Reshaping an Antibody Fv Against an Acyl Carrier Protein

The target was an acyl carrier protein from Trichuris, a small helical protein of the family that carries growing fatty acid chains.

Target sequence: MPKAGRVFFGHKPPYTMKTVRDRVLLVLQLYDKINPDKLTLSSHFTNDLGLDSLDQVEVIMAMEEEFGFEIPPADGELLMTPGDIVKYVCRKEDVYE

The binder was an antibody Fv. H: marks its heavy chain and L: its light chain; residues without a prefix belong to the target. Numbering is sequential along each chain.

Starting design: VH: DVQLQESGPSLVKPSQTLSLTCSVTGDSIGRNFWSWIRKFPGNRLEYMGYVSISGSAVYNPSLKSRISITRDTSKNQYYLDLNSVTTEDTATYYCANVPFQYWGQGTLVTVSA VL: DIVLTQSPATLSVTPGNSVSLSCRASQSVESFLHWYQQKSHESPRLLIKFADELDSGIPSRFSGSGSGTDFTLSINSVETEDFGMYFCQQARNRAFTFGGGTKLEIK

Predicted starting complex, target first:
Amino acid sequence: MPKAGRVFFGHKPPYTMKTVRDRVLLVLQLYDKINPDKLTLSSHFTNDLGLDSLDQVEVIMAMEEEFGFEIPPADGELLMTPGDIVKYVCRKEDVYE
Amino acid sequence: DVQLQESGPSLVKPSQTLSLTCSVTGDSIGRNFWSWIRKFPGNRLEYMGYVSISGSAVYNPSLKSRISITRDTSKNQYYLDLNSVTTEDTATYYCANVPFQYWGQGTLVTVSA
Amino acid sequence: DIVLTQSPATLSVTPGNSVSLSCRASQSVESFLHWYQQKSHESPRLLIKFADELDSGIPSRFSGSGSGTDFTLSINSVETEDFGMYFCQQARNRAFTFGGGTKLEIK
Repeated sequence: MPKAGRVFFGHKPPYTMKTVRDRVLLVLQLYDKINPDKLTLSSHFTNDLGLDSLDQVEVIMAMEEEFGFEIPPADGELLMTPGDIVKYVCRKEDVYE
Repeated sequence: DVQLQESGPSLVKPSQTLSLTCSVTGDSIGRNFWSWIRKFPGNRLEYMGYVSISGSAVYNPSLKSRISITRDTSKNQYYLDLNSVTTEDTATYYCANVPFQYWGQGTLVTVSA
Repeated sequence: DIVLTQSPATLSVTPGNSVSLSCRASQSVESFLHWYQQKSHESPRLLIKFADELDSGIPSRFSGSGSGTDFTLSINSVETEDFGMYFCQQARNRAFTFGGGTKLEIK
């Protein structure tokens, strides 16, 4: 039974650093405006990947859908690289590896 | 609860365009990536392409000259057009999100004179 | 294209026994390898994500392992509802490909 702001009972596998990283990179690879050849954990969304502010909102929205929690706009503004998203999600999911 | 349902003709003549609709309930299609996949006789699966959250599509290179995937967020539907079909395009066509977690039931399309 | 080779093509098993299904990639896909089950007259069902992560609602008798080019789906104590086709699929890039499948059948 799903609940807002709560982990789904018995349905969500535990995350590791690897699984969070792999999911983040997969979602970003799917976004058509990102060149997969330039995509690394350190690639800057604006400077290296060429995304504008609307594109970055779409990326954050896709991350919210993938991980099942909301990312407040103030937090989203600080997520400049895929590595930033991985760290943020790991902190939210209590992943320490 | 996300559900996908394919609809369209079951028989298409060679050289025509195969057109299918996927109706999605339980999710807004503007928030996710949505694909078409087909299964040939003999159990071979082929990814065809997807529509991105931006509204633009990404295609399997083997099909890119013949395929178009579009969406209509107001109807919560997305579409497949496959041009210039031959009997080799006979397959069961599935709609699915990406990464292929939720699938429609599939619709068999036969290409025959 | 990244080619995925599944073996064996057909695997016959008595319910209660355990099996392993192989998927080998023509080049490294890292951990971006997923497993699906498809029973007769049904749509594919995602089992394993990212090589080893069970999808929600999948029985714990299923497990996945491997990285790079060599991957295994294991089914501990096969049940009668497990018979059908099993496919691996790589997501290392946007040119997603599926393996040719392994048919799991009763014997």

Every structure and every binding outcome in this document is computational, a prediction and not a measurement.

In the modelled complex, the starting design straddled a helix and the loop after it. H:Tyr50 lay against Leu30 and its side chain hydrogen-bonded to that residue's backbone, while H:Phe33 covered Leu30 and Tyr31. H:Ser52 and H:Ser54 hydrogen-bonded to Asp32, and H:Arg31 rested on Glu65. From the light chain, L:Phe96 met Leu30, L:Glu53 formed a salt bridge with Arg23, and L:Arg94 reached the backbone of Gln29, Tyr31 and Ile34. This design served as the parent.

Mutant 1. The mutation was tyrosine in place of H:Ile53, which sat in CDR-H2 against Tyr31 and Glu58. For this mutation, the model expected binding to fall, and the parent was kept. The binder shifted: H:Tyr53 now touched Ala62, and H:Ser52 lost its contacts with Asp32. L:Asp52 gained a salt bridge with Lys18, evidently not enough to compensate. The larger ring was probably a poor fit in isoleucine's place.

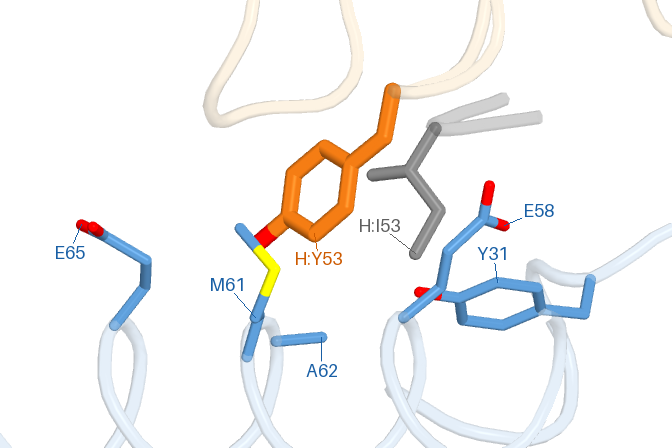
Tyrosine in place of H:Ile53, with the old side chain gray, the new one orange, and the target's Tyr31, Glu58, Met61, Ala62 and Glu65 blue. Each close-up shows one of several predicted models, with close polar atoms joined by dashes; a bond that most other predictions lack is treated as absent in the text.

Mutant 2. Tryptophan in place of H:Val98 (CDR-H3) was combined with isoleucine in place of L:Asn93 (CDR-L3). The valine lay on Leu30; the asparagine only grazed Gln29. According to the prediction, this variant bound the target worse than the parent, which remained in use. H:Trp98 spread over Leu26 and Leu30, but L:Ile93 had no lasting contact and H:Arg31 came away from Glu65. More nonpolar contact in one place did not ensure a better whole; the two mutations cannot be separated.

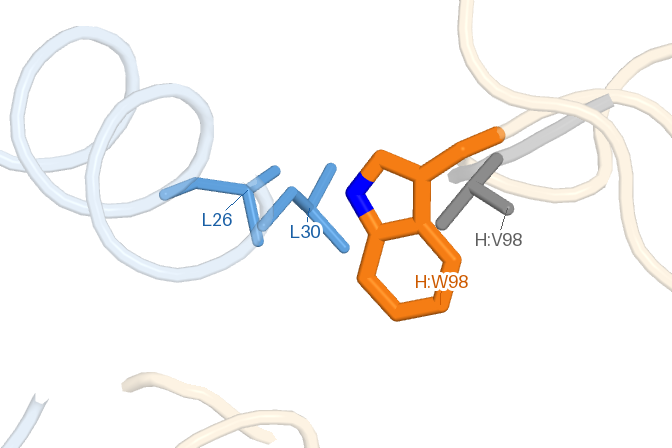
Tryptophan in place of H:Val98, beside the target's Leu26 and Leu30.

Mutant 3. Leucine replaced H:Phe33 (CDR-H1), which covered Leu30 and Tyr31, and tryptophan replaced L:Glu53 (CDR-L2), the salt-bridge partner of Arg23. Note on this pair: predicted binding went down, and by a wide margin, so neither was carried forward. The binder moved. H:Leu33 kept Leu30 but lost Tyr31, and L:Trp53 lay across Pro13, Pro14, Thr19 and Arg23. The pair gave up an aromatic ring and a negative charge together, and either loss may have mattered.

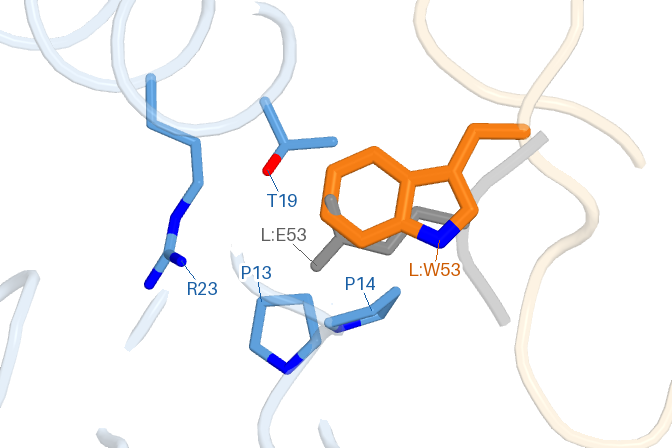
Tryptophan in place of L:Glu53, near the target's Pro13, Pro14, Thr19 and Arg23.

Mutant 4. Serine took the place of H:Arg31, a CDR-H1 residue resting on Glu65. For this mutation, the model expected binding to fall; the parent stood. H:Ser31 scarcely reached Glu65. The likely reason is the loss of a long, positively charged side chain beside an acidic residue.

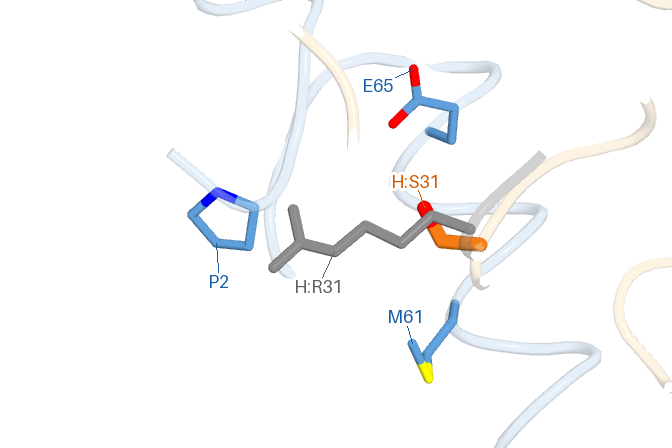
Serine in place of H:Arg31, with the target's Pro2, Met61 and Glu65.

Mutant 5. Two CDR-H2 mutations came together: glutamate in place of H:Tyr50, which lay on Leu30 and bonded to its backbone, and alanine in place of H:Val58, which rested on Asp32. According to the prediction, the variant bound far worse than the parent, and it was dropped. The model no longer placed the binder with confidence, so new contacts cannot be read. A negative charge facing nonpolar Leu30 is a plausible cause, though the pair was not split.

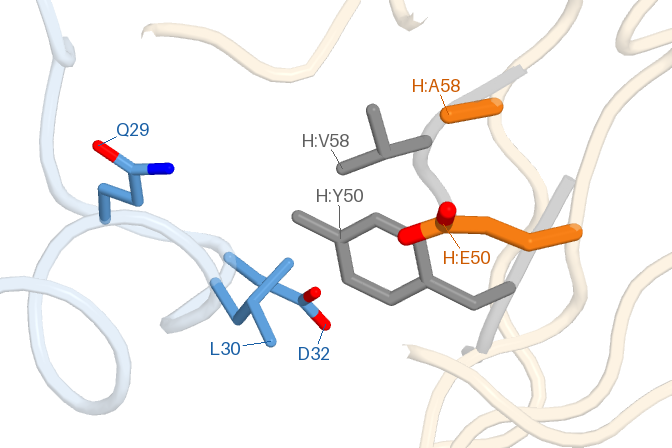
Glutamate in place of H:Tyr50 and alanine in place of H:Val58, with the target's Gln29, Leu30 and Asp32.

Mutant 6. Serine replaced H:Asn32 (CDR-H1), which brushed Glu65, and threonine replaced L:Asn93 (CDR-L3), which brushed Gln29. Note on this pair: predicted binding stayed about where it was, and the parent was retained. Both new residues made the same faint contacts as the old. Small polar side chains had been exchanged for others at the edge of the interface, so little change is unsurprising.

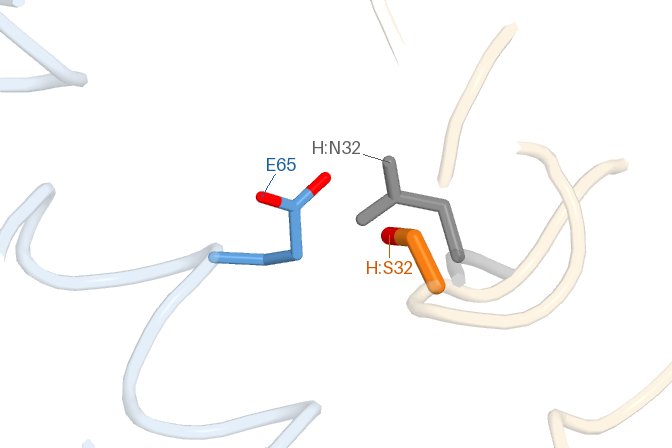
Serine in place of H:Asn32, close to the target's Glu65.

Mutant 7. Lysine was placed at H:Val58, the CDR-H2 residue lying on Asp32. For this mutation, the model expected binding to hold roughly level, and it was not carried forward. H:Lys58 still touched Asp32, but no salt bridge appeared. Elsewhere H:Ile53 exchanged Tyr31 for Ala62, and L:Asp52 paired with Lys18. Opposite charges in proximity evidently brought no clear net gain here.

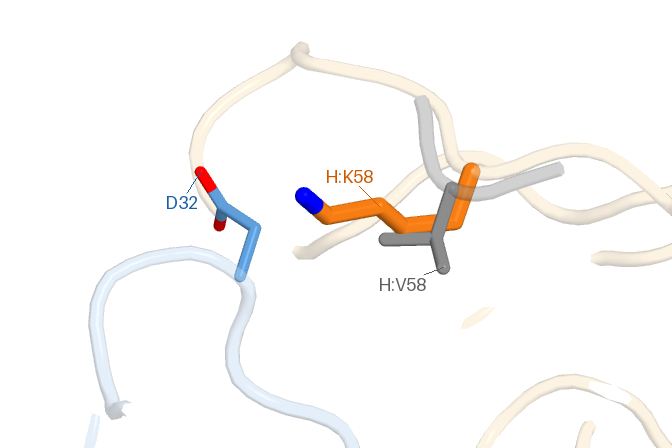
Lysine in place of H:Val58, against the target's Asp32.

Mutant 8. Proline replaced H:Tyr50, with its contacts to Leu30, and isoleucine replaced L:Arg94 (CDR-L3), whose side chain bonded to the backbone of Gln29, Tyr31 and Ile34 and also touched Asp32 and Pro36. According to the prediction, this variant bound much worse than the parent, which was kept. No reliable placement emerged. Neither new side chain can make the hydrogen bonds of the one it replaced, a likely contributor, but the blame cannot be divided.

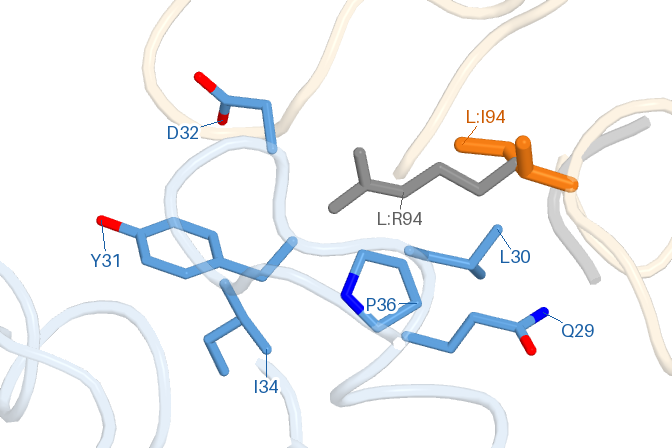
Isoleucine in place of L:Arg94, laid onto the earlier design's pose, with the target's Gln29, Leu30, Tyr31, Asp32, Ile34 and Pro36.

Mutant 9. Serine again replaced H:Asn32, this time with aspartate in place of L:Glu53, the partner of Arg23. Note on this pair: predicted binding went down, and the parent was unchanged. L:Asp53 kept the charge but lost the salt bridge, just grazing Thr19, while H:Ser32 drifted to Phe9. Aspartate's shorter reach may explain the lost bridge. L:Asp52 gained one with Lys18, again without rescuing the design.

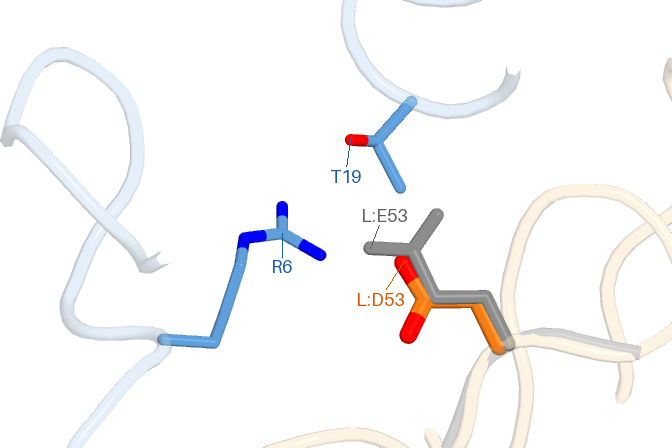
Aspartate in place of L:Glu53, with the old binder laid onto the new pose and the target's Arg6 and Thr19 shown.

Mutant 10. Arginine was put in place of L:Phe96, a CDR-L3 residue lying on Leu30. For this mutation, the model expected binding to fall sharply, and the parent was kept. The binder could no longer be placed with confidence. With only one change made, the probable reason is direct: a charged side chain replaced an aromatic one facing a nonpolar leucine.

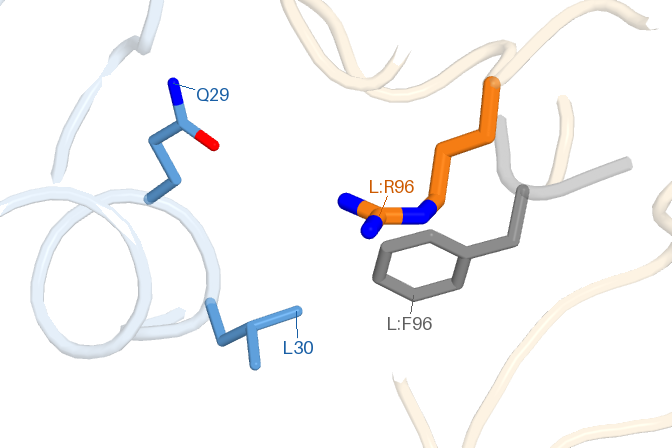
Arginine in place of L:Phe96, with the target's Gln29 and Leu30.

Mutant 11. Glutamate replaced L:Ser31 (CDR-L1), which hydrogen-bonded to Asp22, and valine replaced L:Arg92 (CDR-L3), which skimmed Gln29. According to the prediction, the variant bound the target about as well as the parent, and neither mutation was adopted. L:Glu31 formed a salt bridge with Arg21 and touched Lys18, but its charge also sat near that of Asp22. Attraction and repulsion may have roughly cancelled.

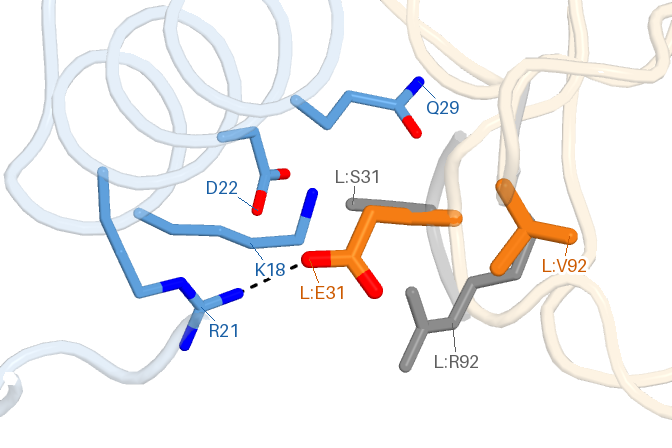
Glutamate in place of L:Ser31 and valine in place of L:Arg92, near the target's Lys18, Arg21, Asp22 and Gln29.

Mutant 12. Isoleucine replaced H:Arg31, the neighbor of Glu65, and aspartate replaced H:Tyr50, the residue on Leu30. Note on this pair: predicted binding went down steeply, and the parent remained. Again there was no dependable placement. The mutations removed a positive charge near an acid and set a negative one against a leucine; which did more harm is unresolved.

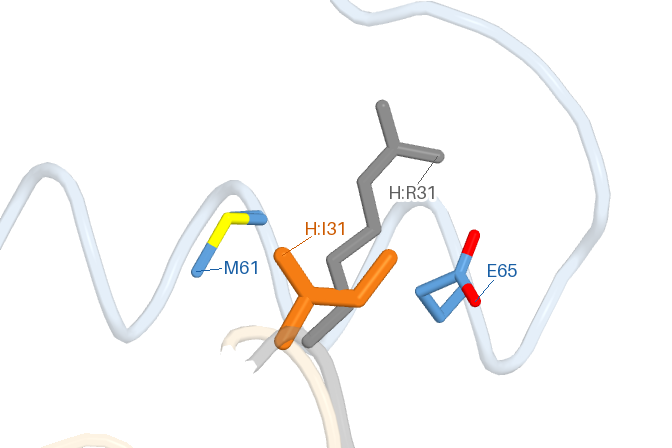
Isoleucine in place of H:Arg31, laid onto the earlier design's pose, with the target's Met61 and Glu65.

Mutant 13. Tyrosine replaced H:Arg31 at Glu65, and arginine replaced L:Phe32, a CDR-L1 residue lying on Asp22. For this pair, the model expected binding to fall heavily, so the parent was kept. H:Tyr31 ended up on Lys3, away from Glu65. L:Arg32 touched Leu25 and hydrogen-bonded to Gln29, but H:Val58 lost Asp32 and H:Ile53 lost Glu58. New contacts formed, yet apparently at the expense of established ones.

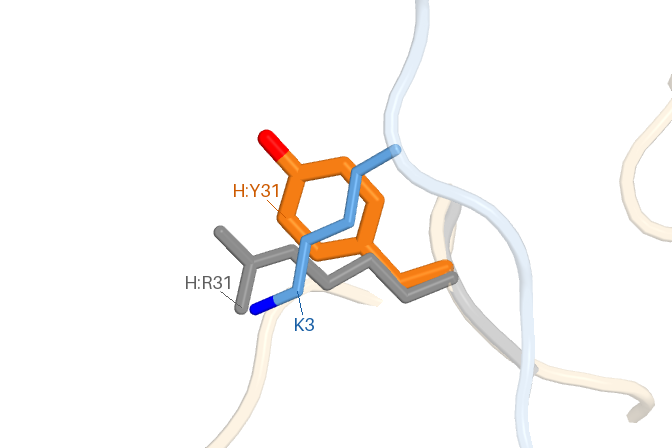
Tyrosine in place of H:Arg31, with the old binder laid onto the new pose and the target's Lys3 shown.

Mutant 14. Lysine replaced H:Arg31, and leucine replaced L:Phe32, the residue on Asp22. According to the prediction, this variant bound worse than the parent, which was retained. H:Lys31 kept the positive charge but only skimmed Glu65, while L:Leu32 still lay on Asp22. Charge alone may not replace arginine's larger contact surface, although the loss of the aromatic ring could also have contributed.

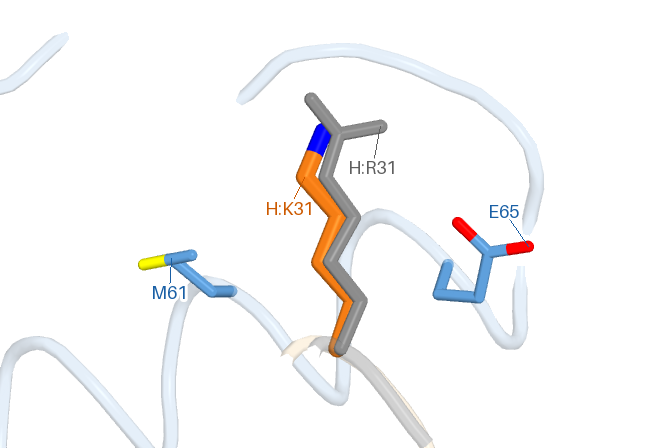
Lysine in place of H:Arg31, near the target's Met61 and Glu65.

Mutant 15. Valine alone replaced H:Phe33, which covered Leu30 and Tyr31. Note on this mutation: predicted binding went down, and the parent stood. H:Val33 held Leu30 but not Tyr31, the same contact lost with leucine in mutant 3. The smaller, non-aromatic side chain probably could not cover both residues.

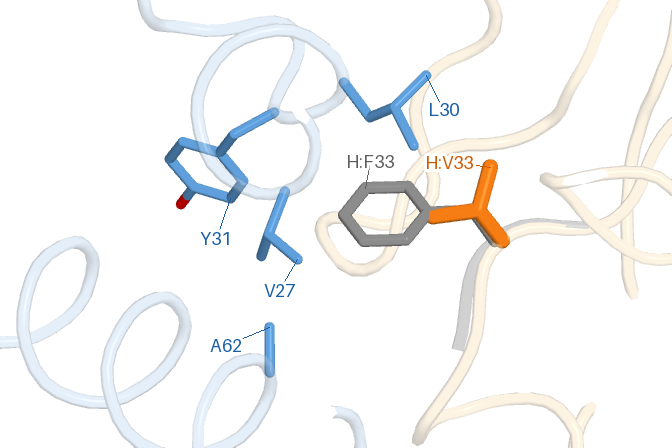
Valine in place of H:Phe33, with the target's Val27, Leu30, Tyr31 and Ala62.

Mutant 16. Threonine replaced H:Ser54, a CDR-H2 residue hydrogen-bonded to Asp32. For this mutation, the model expected binding to rise, and the mutant became the new parent. H:Thr54 kept the hydrogen bond and also lay against Tyr31, Asp32 and Lys33. L:Asp52 paired with Lys18, while H:Val58 left Asp32. Threonine retains serine's hydroxyl and adds a methyl group, which probably accounts for the wider contact.

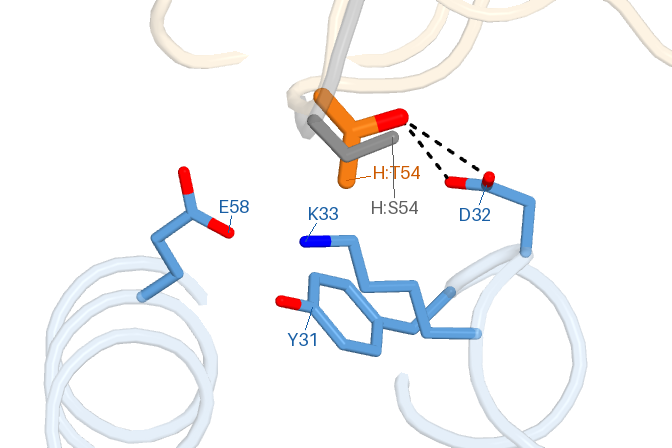
Threonine in place of H:Ser54, with the target's Tyr31, Asp32, Lys33 and Glu58.

Mutant 17. On the threonine parent, lysine replaced H:Phe100 (CDR-H3), which had no lasting contact, and valine replaced L:Ala91 (CDR-L3), whose backbone hydrogen-bonded to Gln29. According to the prediction, the variant bound better than the parent and took its place. H:Lys100 hydrogen-bonded to the backbone of Glu65; L:Val91 kept its backbone bond and added contact with Leu26. L:Glu53 lost its salt bridge with Arg23. Both mutations supplied suitable new contacts, a polar one and a nonpolar one, but their shares are unknown.

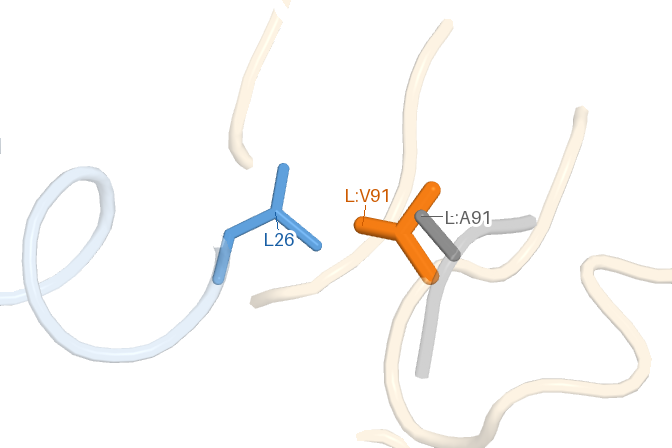
Valine in place of L:Ala91, beside the target's Leu26.

Mutant 18. Leucine replaced H:Pro99 (CDR-H3), which lay on Leu30, and aspartate replaced L:Glu53, by now hydrogen-bonded to Thr19. Note on this pair: predicted binding went up, and both mutations were carried forward. H:Leu99 reached Leu26, Val27 and Leu30, while L:Asp53 preserved the contacts with Thr19. The added nonpolar contact is a reasonable explanation, though the pair was not tested apart.

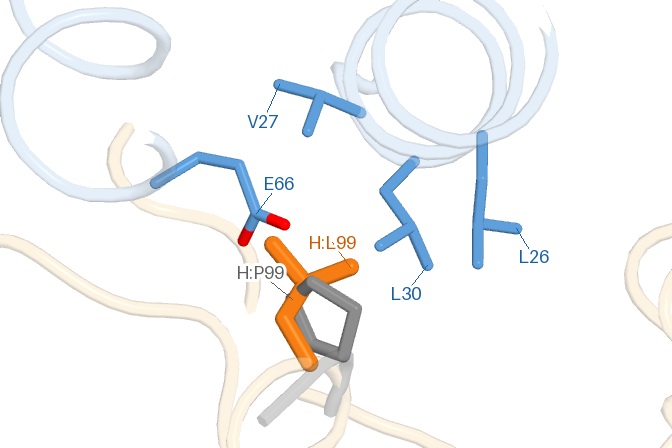
Leucine in place of H:Pro99, with the target's Leu26, Val27, Leu30 and Glu66.

Mutant 18 was the best design overall, and its binding was predicted to be far better than that of the starting design. It carried H:Thr54, H:Leu99, H:Lys100, L:Asp53 and L:Val91.

Final design: VH: DVQLQESGPSLVKPSQTLSLTCSVTGDSIGRNFWSWIRKFPGNRLEYMGYVSITGSAVYNPSLKSRISITRDTSKNQYYLDLNSVTTEDTATYYCANVLKQYWGQGTLVTVSA VL: DIVLTQSPATLSVTPGNSVSLSCRASQSVESFLHWYQQKSHESPRLLIKFADDLDSGIPSRFSGSGSGTDFTLSINSVETEDFGMYFCQQVRNRAFTFGGGTKLEIK

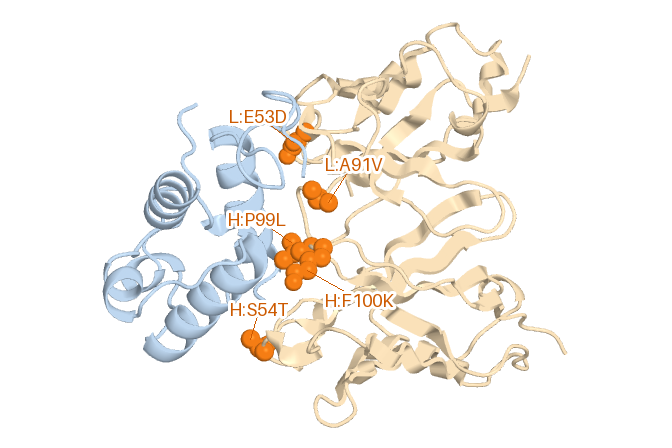
The whole final complex, with the target pale blue, the binder pale orange, and the side chains that differ from the start shown as orange spheres.

What this target wants from a binder

The predictions favor a nonpolar center with polar contacts around it. At the center, Leu26 and Leu30 call for nonpolar or aromatic side chains. L:Phe96 should stay aromatic, since arginine alone was expected to be ruinous, and H:Phe33 should keep the ring that also covers Tyr31. Leucine at H:99 and valine at L:91 appear to suit this surface, though each arrived with a partner. H:Tyr50 looks essential: glutamate, proline and aspartate all coincided with predicted collapse, but always beside a second mutation.

Around the center, Glu65 favors positive charge. Arginine at H:31 was predicted to outperform serine in a clean comparison, and lysine at H:100 joined it in the final model, where both formed salt bridges with Glu65. Asp32 favors a small hydroxyl side chain at H:54, with threonine predicted better than serine.

Some positions were more forgiving or remain unclear. Lysine at H:58 changed little. Aspartate at L:53 accompanied a predicted loss in one parent and a gain in another, so its value seems to depend on its surroundings. The salt bridge between L:Asp52 and Lys18 appeared in mutants predicted weaker and stronger alike, and is no guide by itself.

The predictions advise against placing charge over the leucines, crowding H:53 with a larger ring, or trading established contacts for new ones elsewhere.